# Substitutions at the interface of a minibinder and a bacterial thioesterase domain

The target was a thioesterase domain-containing protein from *Parvularcula bermudensis*, and the starting design was an 89-residue helical minibinder. The structures and outcomes alike were computed, not measured: each effect came from comparing how a structure prediction model scored the interfaces.

Target sequence: MGDWPGGMPPFLARVEGGEFEGWYTLVDAPNFAQFAGPFYFSFDEEDNAPVAAMALAAHHQNLGGTGHGGALMTFVDMAAFHTITPEVPDWKAVTVGVSCDFVGAGPIGGVLRCKGEILRAGGRSLFTRGLVTAAGAPVLNWSAHLMRMPTKGRG

Starting design: MSFADLRDEEAQFKRIKRQFSRAADILREFPDDDFTDEEAEEVFQKMKNHAEELEEYEVLTEEQAEEIKEDVERDKEDMLEDIEERRRR

Predicted complex (target, then binder):
């Protein structure tokens, strides 16, 4: 399991215990990702590529009892940000567009996983893609366009 | 009701094709630096690999993945023409 490029950002912590022990997750603070999550981030043991995961709980379900499309799309946004970690390790970027094609149901009680890929990293734009699976079954095929934020701070 | 119960295999294939085409369009619309021919080859090879991954997971049949890879090859040729045209300006 690889280390975060440039060191762990202050918005992340290591998971202690449970099935995601040693993964990264967002620190406990008021934000949408804490409400919608939890979301987990790691790196593939073989090629060090970013991997994201989400355990689908009862609060993620739609009226039909499977993962809500909006919850799954939120996971895709988080997976897209982690996909660009090698290029933008502090996640100073914005989502420009996301395309999601739902190809299977997200089972409540299951774990969504996604190993994303950067298609192109330009000077401003990053183009990414991935496939969300649950226990090896396909759930959601996606692509995303993100843009780097300016790096200088303004308080 | 689950998404699997509502899937129309032909409609799903068309949506996936559209996603590949849209990704190529976006790459052409937001060139914030010059693409080299080598960079275009690499990007579009990754898109073909993506179609192969969808075939491996049985999201696409072999025939459907081949059709998408042919579309991707055409999109690559269009990008190479765009790169050439920009160099002349």
């Amino acid at each position: 399991m690889g280390d975060w490029p440039g060191g762990m950002p202050p918005f992340l912590a290591r998971v202690e215990g449970g099935e995601f022990e040693g993964w990264y997750t967002l620190v406990d603070a008021p934000n949408f990702a804490q409400f919608a999550g939890p979301f987990y981030f790691s790196f593939d043991e073989e090629d060090n590529a970013p991997v994201a995961a989400m355990a689908l709980a009862a609060h993620h379900q739609n009226l039909g009892g499977t993962g809500h499309g909006g919850a799954l799309m939120t996971f895709v946004d988080m997976a897209a940000f982690h996909t660009i970690t090698p290029e933008v390790p502090d996640w100073k970027a914005v989502t420009v567009g996301v395309s999601c094609d739902f190809v299977g149901a997200g089972p409540i009680g299951g774990v969504l996983r996604c190993k994303g890929e950067i298609l192109r990293a330009g000077g401003r734009s990053l183009f990414t893609r991935g496939l969300v699976t649950a226990a090896g079954a396909p759930v959601l095929n996606w692509s995303a366009h993100l843009m780097r934020m300016p790096t200088k701070g303004r308080g | 009701m689950s998404f699997a119960d509502l899937r129309d295999e032909e409609a799903q294939f068309k949506r996936i094709k559209r996603q590949f085409s849209r990704a190529a369009d976006i790459l052409r619309e937001f060139p914030d630096d010059d693409f080299t021919d080598e960079e275009a080859e690499e990007v579009f090879q990754k898109m073909k690999n993506h179609a192969e991954e969808l075939e491996e997971y049985e999201v696409l049949t072999e025939e459907q993945a081949e059709e998408i890879k042919e579309d991707v090859e055409r999109d690559k040729e269009d990008m190479l023409e765009d790169i050439e045209e920009r160099r002349r300006r």

In the starting model, the binder laid two helices and their connecting loop across strands of the target. On helix 1, the binder's Gln19 hydrogen-bonded to target Asn141 and to the backbone of Ser99, while Ile26 and Leu27 packed on target Phe127. In the loop, Asp32 bonded to the backbone of target residues 123 to 125. On helix 2, Glu39 and Glu53 formed salt bridges with target Arg120 and Arg129, and Tyr57 lay against Leu131, Thr133 and Pro138. This design was the first template.

## 1. p.Gln12Asp, p.Glu53Gly and p.Leu54Glu

The first design combined three substitutions. Gln12, on helix 1, had packed on target Val103. On helix 2, Glu53 had paired with target Arg129 and packed on Leu131, and Leu54 had packed on Leu131 and Asn141.

Predicted affinity was far lower, and the template was kept. The model no longer placed the binder with confidence, so no new contacts could be read. One plausible reason is that acidic side chains suited the nonpolar surfaces of Val103 and Leu131 poorly, but the three changes cannot be separated.

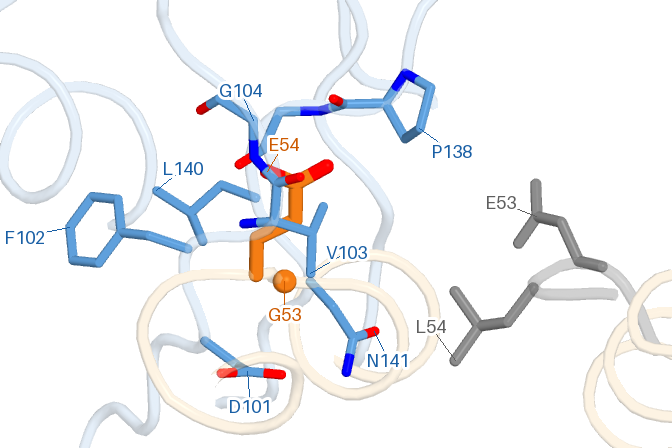
Close-up of p.Leu54Glu and p.Glu53Gly laid onto the earlier design's pose, with the old side chains gray, the new ones orange and target residues including Val103, Pro138 and Asn141 blue. Dashes in these pictures mark polar contacts in a single prediction; the text follows the consensus of the predictions, so the two can differ.

## 2. p.Arg7Asn, p.Asp33Leu and p.Lys46Arg

Arg7, on helix 1, had packed on target Val103 and hydrogen-bonded to its backbone. Asp33, in the loop, had only grazed Arg120 and Gly123. Lys46, on helix 2, had packed on Glu117 and Leu119 and bonded to the backbone of Ile118. All three were replaced together.

The template stayed in place, since predicted affinity fell by a large margin. Asn7 made no steady contact, and Asp32 lost its bond to the backbone of Gly123. Yet Leu33 packed on Arg120 and Gly122, and Arg46 gained a salt bridge with Glu117 while bonding to the backbone of Leu119. The shorter, uncharged Asn7 probably could not replace arginine's contacts, though that alone hardly explains so large a drop.

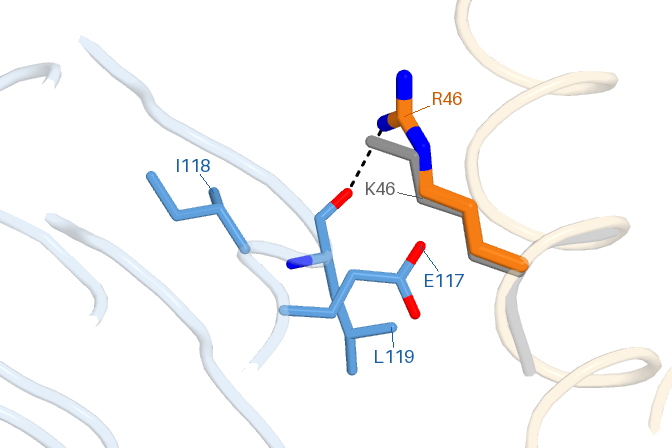
Close-up of p.Lys46Arg with target residues Glu117, Ile118 and Leu119.

## 3. p.Gln19Met

Gln19 sat mid-helix 1, where its side chain bonded to target Asn141 and to the backbone of Ser99 and Asn141, and packed on Trp142. Methionine took its place as a single substitution.

Predicted affinity was about the same, and the template was not replaced. Met19 gave up the hydrogen bonds but packed on a broad strip of target residues: Ser99, Cys100, Asp101, Asn141, Trp142 and Ser143. Wider packing may have offset the lost polar contacts.

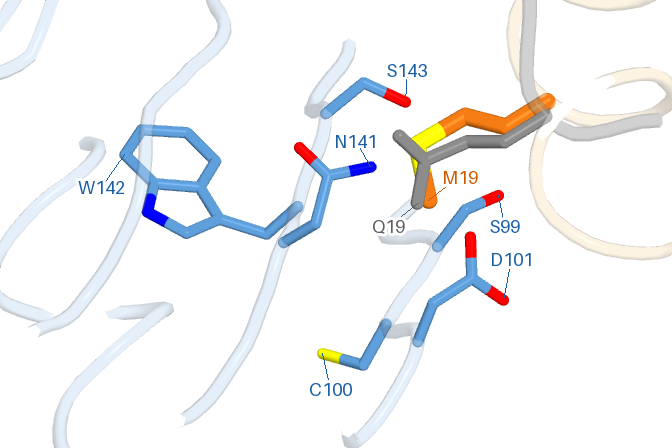
Close-up of p.Gln19Met with target residues Ser99, Cys100, Asp101, Asn141, Trp142 and Ser143.

## 4. p.Arg7Asp, p.Glu53Ala and p.Val59Ile

This design altered Arg7, which held target Val103 through packing and a backbone hydrogen bond; Glu53, the partner of Arg129; and Val59, a loop residue resting on Val103 and Pro138.

With these changes, predicted affinity was lower, and the template carried on unchanged. Neither Asp7 nor Ala53 made a steady contact, and Tyr57 lost its packing on Gly136. Ile59 kept both of its neighbors and added Leu131. Alanine has no charge to pair with Arg129, so the lost salt bridge may have contributed, but the design does not isolate it.

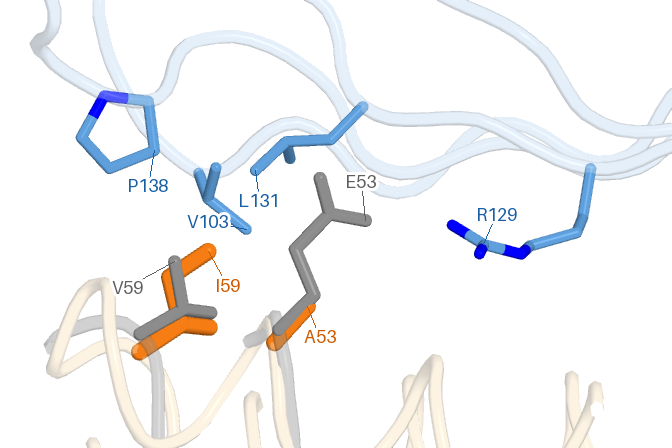
Close-up of p.Val59Ile and p.Glu53Ala with target residues Val103, Arg129, Leu131 and Pro138.

## 5. p.Ala23Met

Ala23, on helix 1, faced the target without making a steady contact. The only substitution here was to methionine.

Predicted affinity was higher, and this design became the new template. Met23 packed on target Leu119, Phe127 and Ser143, and the backbone of Pro31 gained a hydrogen bond to Arg120. The likely reason is that a longer, nonpolar side chain reached the hydrophobic surface of Leu119 and Phe127, which alanine had left uncovered.

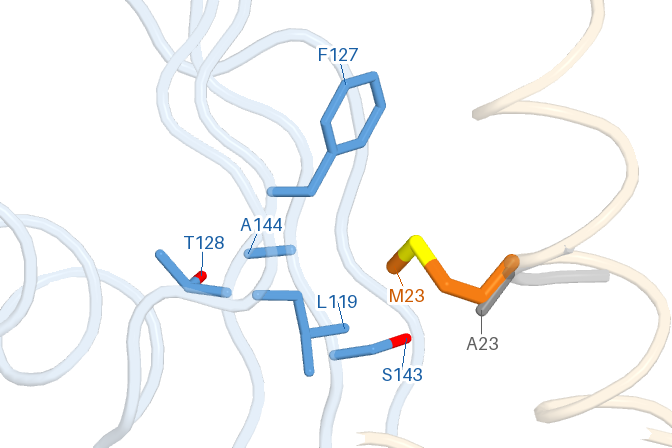
Close-up of p.Ala23Met with target residues Leu119, Phe127, Thr128, Ser143 and Ala144.

## 6. p.Phe3Ala

Phe3, near the start of helix 1, had packed on target Phe102 in the starting model, but made no steady contact in the current template. Alanine replaced it.

The change left predicted affinity about the same, so the template stood. Ala3 had no steady contact either, which fits a position contributing little to the modelled interface.

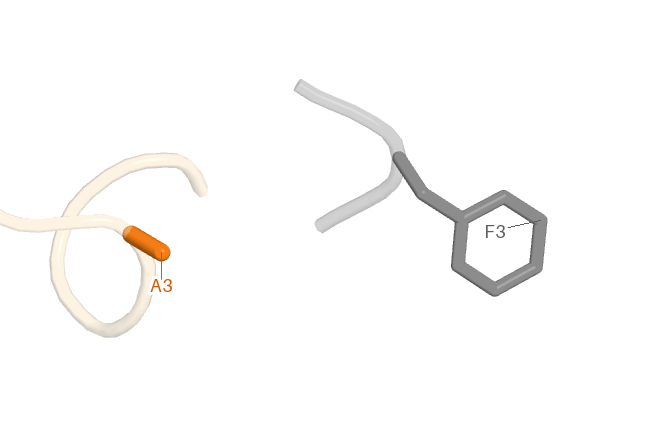
Close-up of p.Phe3Ala, with the old binder laid onto the new pose and no target residue close enough to be drawn.

## 7. p.Val43Thr

Val43, on helix 2, packed on target Arg120. Threonine, similar in size but carrying a hydroxyl group, was substituted for it.

Predicted affinity was essentially unchanged, and the template kept its valine. Thr43 packed on Leu119 instead and hydrogen-bonded to that residue's backbone. The added polar contact may simply have balanced the packing lost on Arg120.

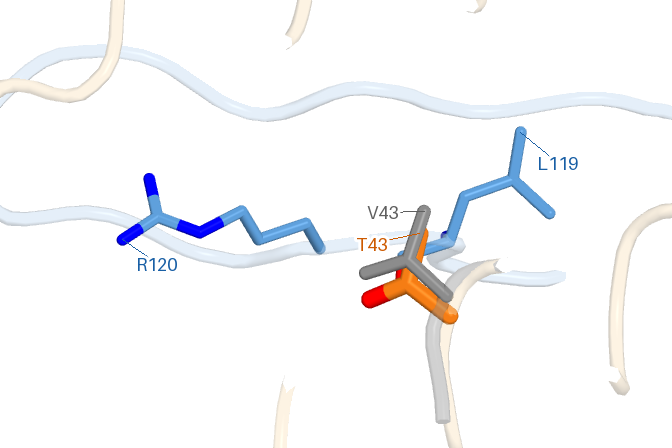
Close-up of p.Val43Thr with target residues Leu119 and Arg120.

## 8. p.Leu27Phe, p.Phe35Leu and p.Val43Glu

All three residues lay around target Arg120. Leu27, on helix 1, packed on it and on Phe127; Phe35, in the loop, and Val43, on helix 2, packed on it as well.

Predicted affinity was far lower, and the template was retained. Phe27 kept its contacts, added Leu119 and formed a backbone hydrogen bond to Arg120, but Leu35 scarcely reached that arginine. Glu43 formed a salt bridge with Arg120 while Glu39 lost its own. The new charge thus seems to have displaced an existing partner rather than added one, although the contacts do not fully account for the size of the loss.

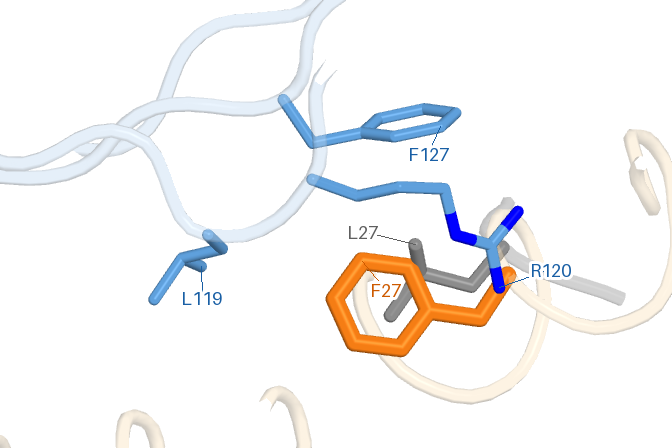
Close-up of p.Leu27Phe with target residues Leu119, Arg120 and Phe127.

## 9. p.Gln19Asn, p.Arg22Glu and p.Ile26Leu

Three helix 1 residues changed together. In this template, Gln19 bonded to target Ser99, Asp101 and Asn141 and packed on Ser99 and Ser143. Arg22 made no steady contact, and Ile26 packed on Phe127 and His145.

Predicted affinity was higher, and the design replaced the template. Asn19 bonded to Ser99, Asp101 and Ser143, Glu22 only brushed Ser99, and Leu26 kept Phe127 but not His145. Elsewhere, Arg15 formed a salt bridge with Asp101 and Phe30 packed on Phe127. The new pairing of opposite charges may have helped, but no single substitution can be credited.

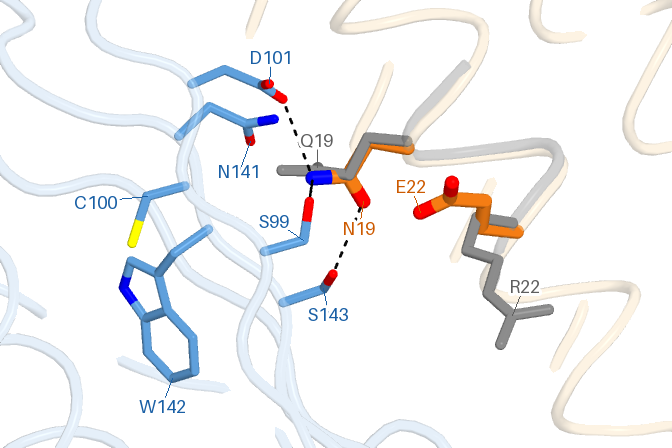
Close-up of p.Gln19Asn and p.Arg22Glu with target residues Ser99, Cys100, Asp101, Asn141, Trp142 and Ser143.

## 10. p.Asp5Gly, p.Phe35Leu and p.Glu39Asp

Asp5, on helix 1, barely met target Ala105. Phe35 packed on Arg120, and Glu39, on helix 2, formed a salt bridge with the same arginine.

Predicted affinity held at about the same level, and the template was not updated. Gly5 made no steady contact, Leu35 still packed on Arg120, and Asp39, one carbon shorter than glutamate, lost the salt bridge. The contacts do not show why that loss carried no predicted cost.

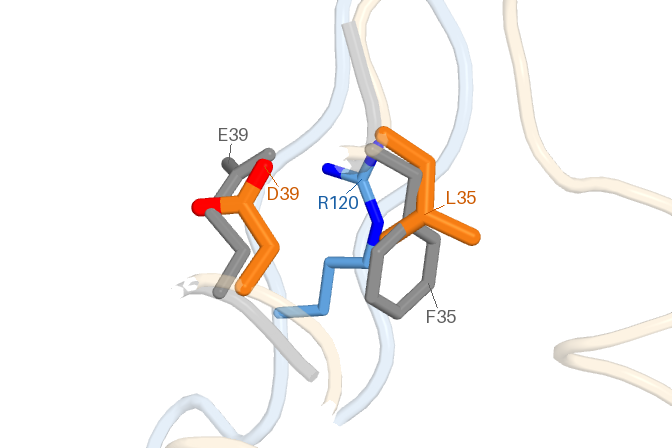
Close-up of p.Phe35Leu and p.Glu39Asp with target residue Arg120.

## 11. p.Asp32Glu

Asp32, in the loop, packed on target Gly122, Gly123 and Arg124, and its side chain bonded to the backbone of Gly123, Arg124 and Ser125. Glutamate kept the charge on a longer side chain.

There was no real change in predicted affinity, and aspartate remained in the template. Glu32 preserved all three backbone bonds but lost its packing on Gly123, while Arg7 gained a bond to the backbone of Phe102. The shared carboxylate probably explains the similar result.

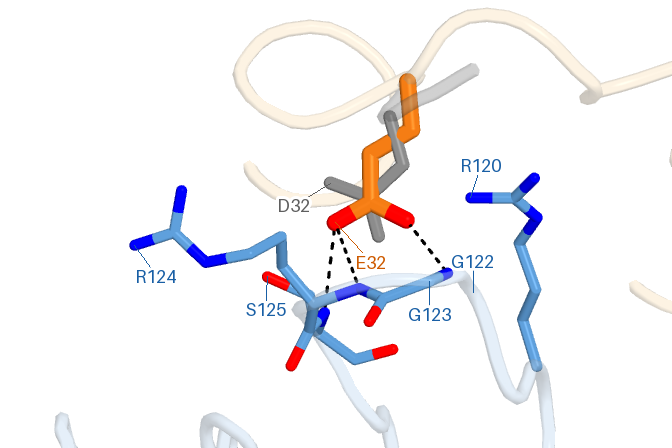
Close-up of p.Asp32Glu with target residues Arg120, Gly122, Gly123, Arg124 and Ser125.

## 12. p.Met1Val

Met1, at the binder's flexible start, had no steady contact with the target. Valine was substituted there.

Predicted affinity was about the same, and the template did not change. Val1 also stayed clear of the target, consistent with a position outside the modelled interface.

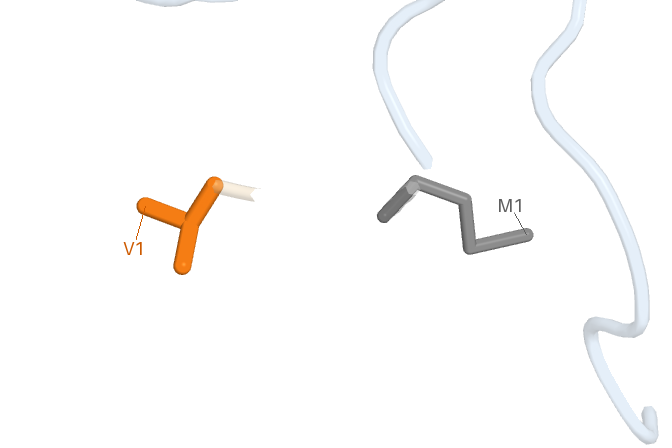
Close-up of p.Met1Val, with the old binder laid onto the new pose and no target residue close enough to be drawn.

## 13. p.Glu22Met, p.Leu26Phe and p.Leu27Val

On helix 1, Glu22 touched target Ser99 only lightly, Leu26 packed on Phe127, and Leu27 packed on both Arg120 and Phe127.

The combination gave lower predicted affinity and was not carried forward. Met22 and Phe26 kept roughly the contacts of their predecessors. Val27 lost its packing, retaining only a backbone hydrogen bond to Arg120; Met23 exchanged Leu119 for Ser143, and Pro31 and Asp32 each lost a hydrogen bond. Valine's shorter side chain may have left part of the surface uncovered, though the three changes came together.

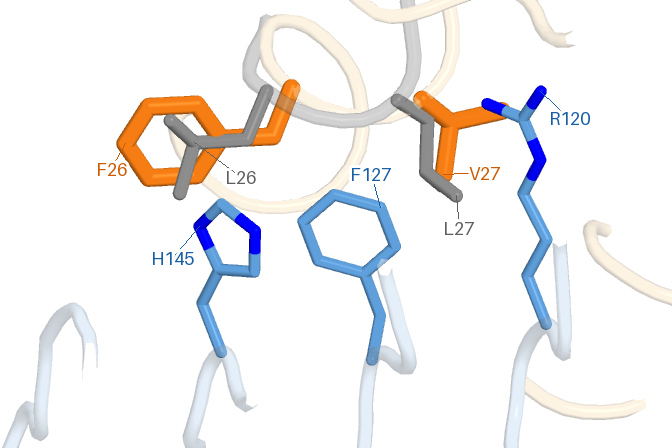
Close-up of p.Leu27Val and p.Leu26Phe with target residues Arg120, Phe127 and His145.

## 14. p.Lys46Ile

Lys46, on helix 2, packed on target Glu117 and Leu119, and its side chain bonded to the backbone of Ile118. Isoleucine replaced it alone.

Predicted affinity was lower, so lysine stayed in the template. Ile46 still packed on Glu117 and Leu119 but lost the hydrogen bond, and Met47 lost its packing on Leu119. Isoleucine has neither a charge to complement Glu117 nor a polar group for the backbone, a likely reason for the decline.

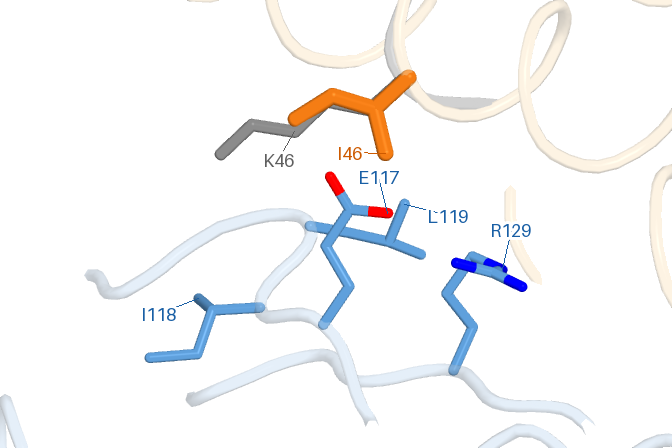
Close-up of p.Lys46Ile with target residues Glu117, Ile118, Leu119 and Arg129.

## 15. p.Pro31Ile

Pro31, in the loop, contributed a backbone hydrogen bond to target Arg120. The substitution was to isoleucine.

Predicted affinity was about the same, and the template kept proline. Ile31 made no steady contact, and Asp32 lost its packing on Gly122 and its bonds to the backbone of Arg124 and Ser125. Why these losses had so little predicted effect is not evident from the contacts.

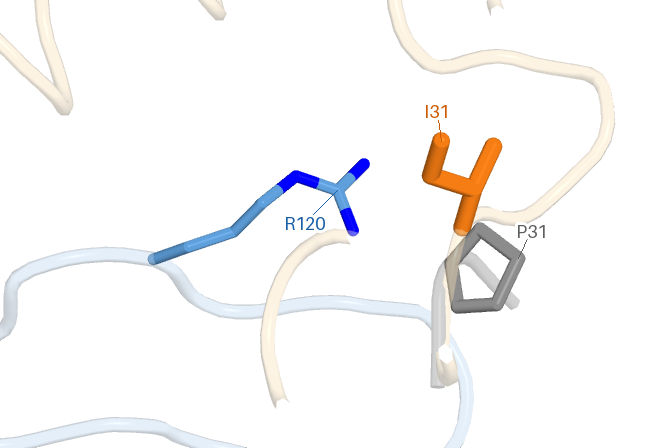
Close-up of p.Pro31Ile with target residue Arg120.

## The final design

The best design overall was the one from section 9, carrying p.Gln19Asn, p.Ala23Met, p.Arg22Glu and p.Ile26Leu. Its predicted affinity was far higher than that of the starting design, and its modelled interface was confident.

Final design: MSFADLRDEEAQFKRIKRNFSEMADLLREFPDDDFTDEEAEEVFQKMKNHAEELEEYEVLTEEQAEEIKEDVERDKEDMLEDIEERRRR

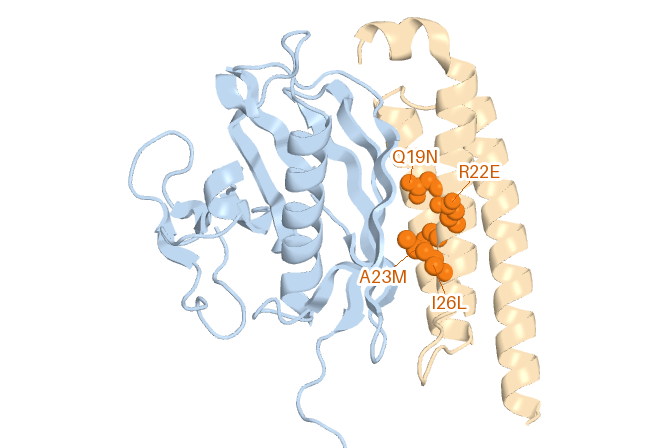
The whole final complex, with the target pale blue, the binder pale orange and the side chains that differ from the start shown as orange spheres.

## What this target wants from a binder

The predictions favor a nonpolar face on helix 1 against target Leu119 and Phe127. Methionine at position 23 is the clearest lesson, because it was tested alone. Leucine served well at 26 and 27; the designs with phenylalanine or valine at 27 fared worse, but always alongside other changes. Position 19 tolerated both polar and nonpolar side chains near Ser99, Asp101 and Asn141.

Around these sit the polar contacts. Lysine is favored at 46, beside Glu117, and isoleucine is best avoided there; arginine was tried only within a poor combination. An acidic residue at 32 suits the backbone of residues 123 to 125. Glutamate at 53 can pair with Arg129, and both designs lacking it were predicted to be weaker, though never through that change alone. Arg120 already has Glu39 nearby, so a second acid at 43 looks unwise, while valine and threonine there were equivalent. Acidic residues at 12 and 54, near Val103 and Leu131, are also doubtful, on the evidence of one combined design.

Positions 1 and 3 appear free to vary. His50 and Tyr57 made extensive modelled contacts but were never altered, so their importance remains untested.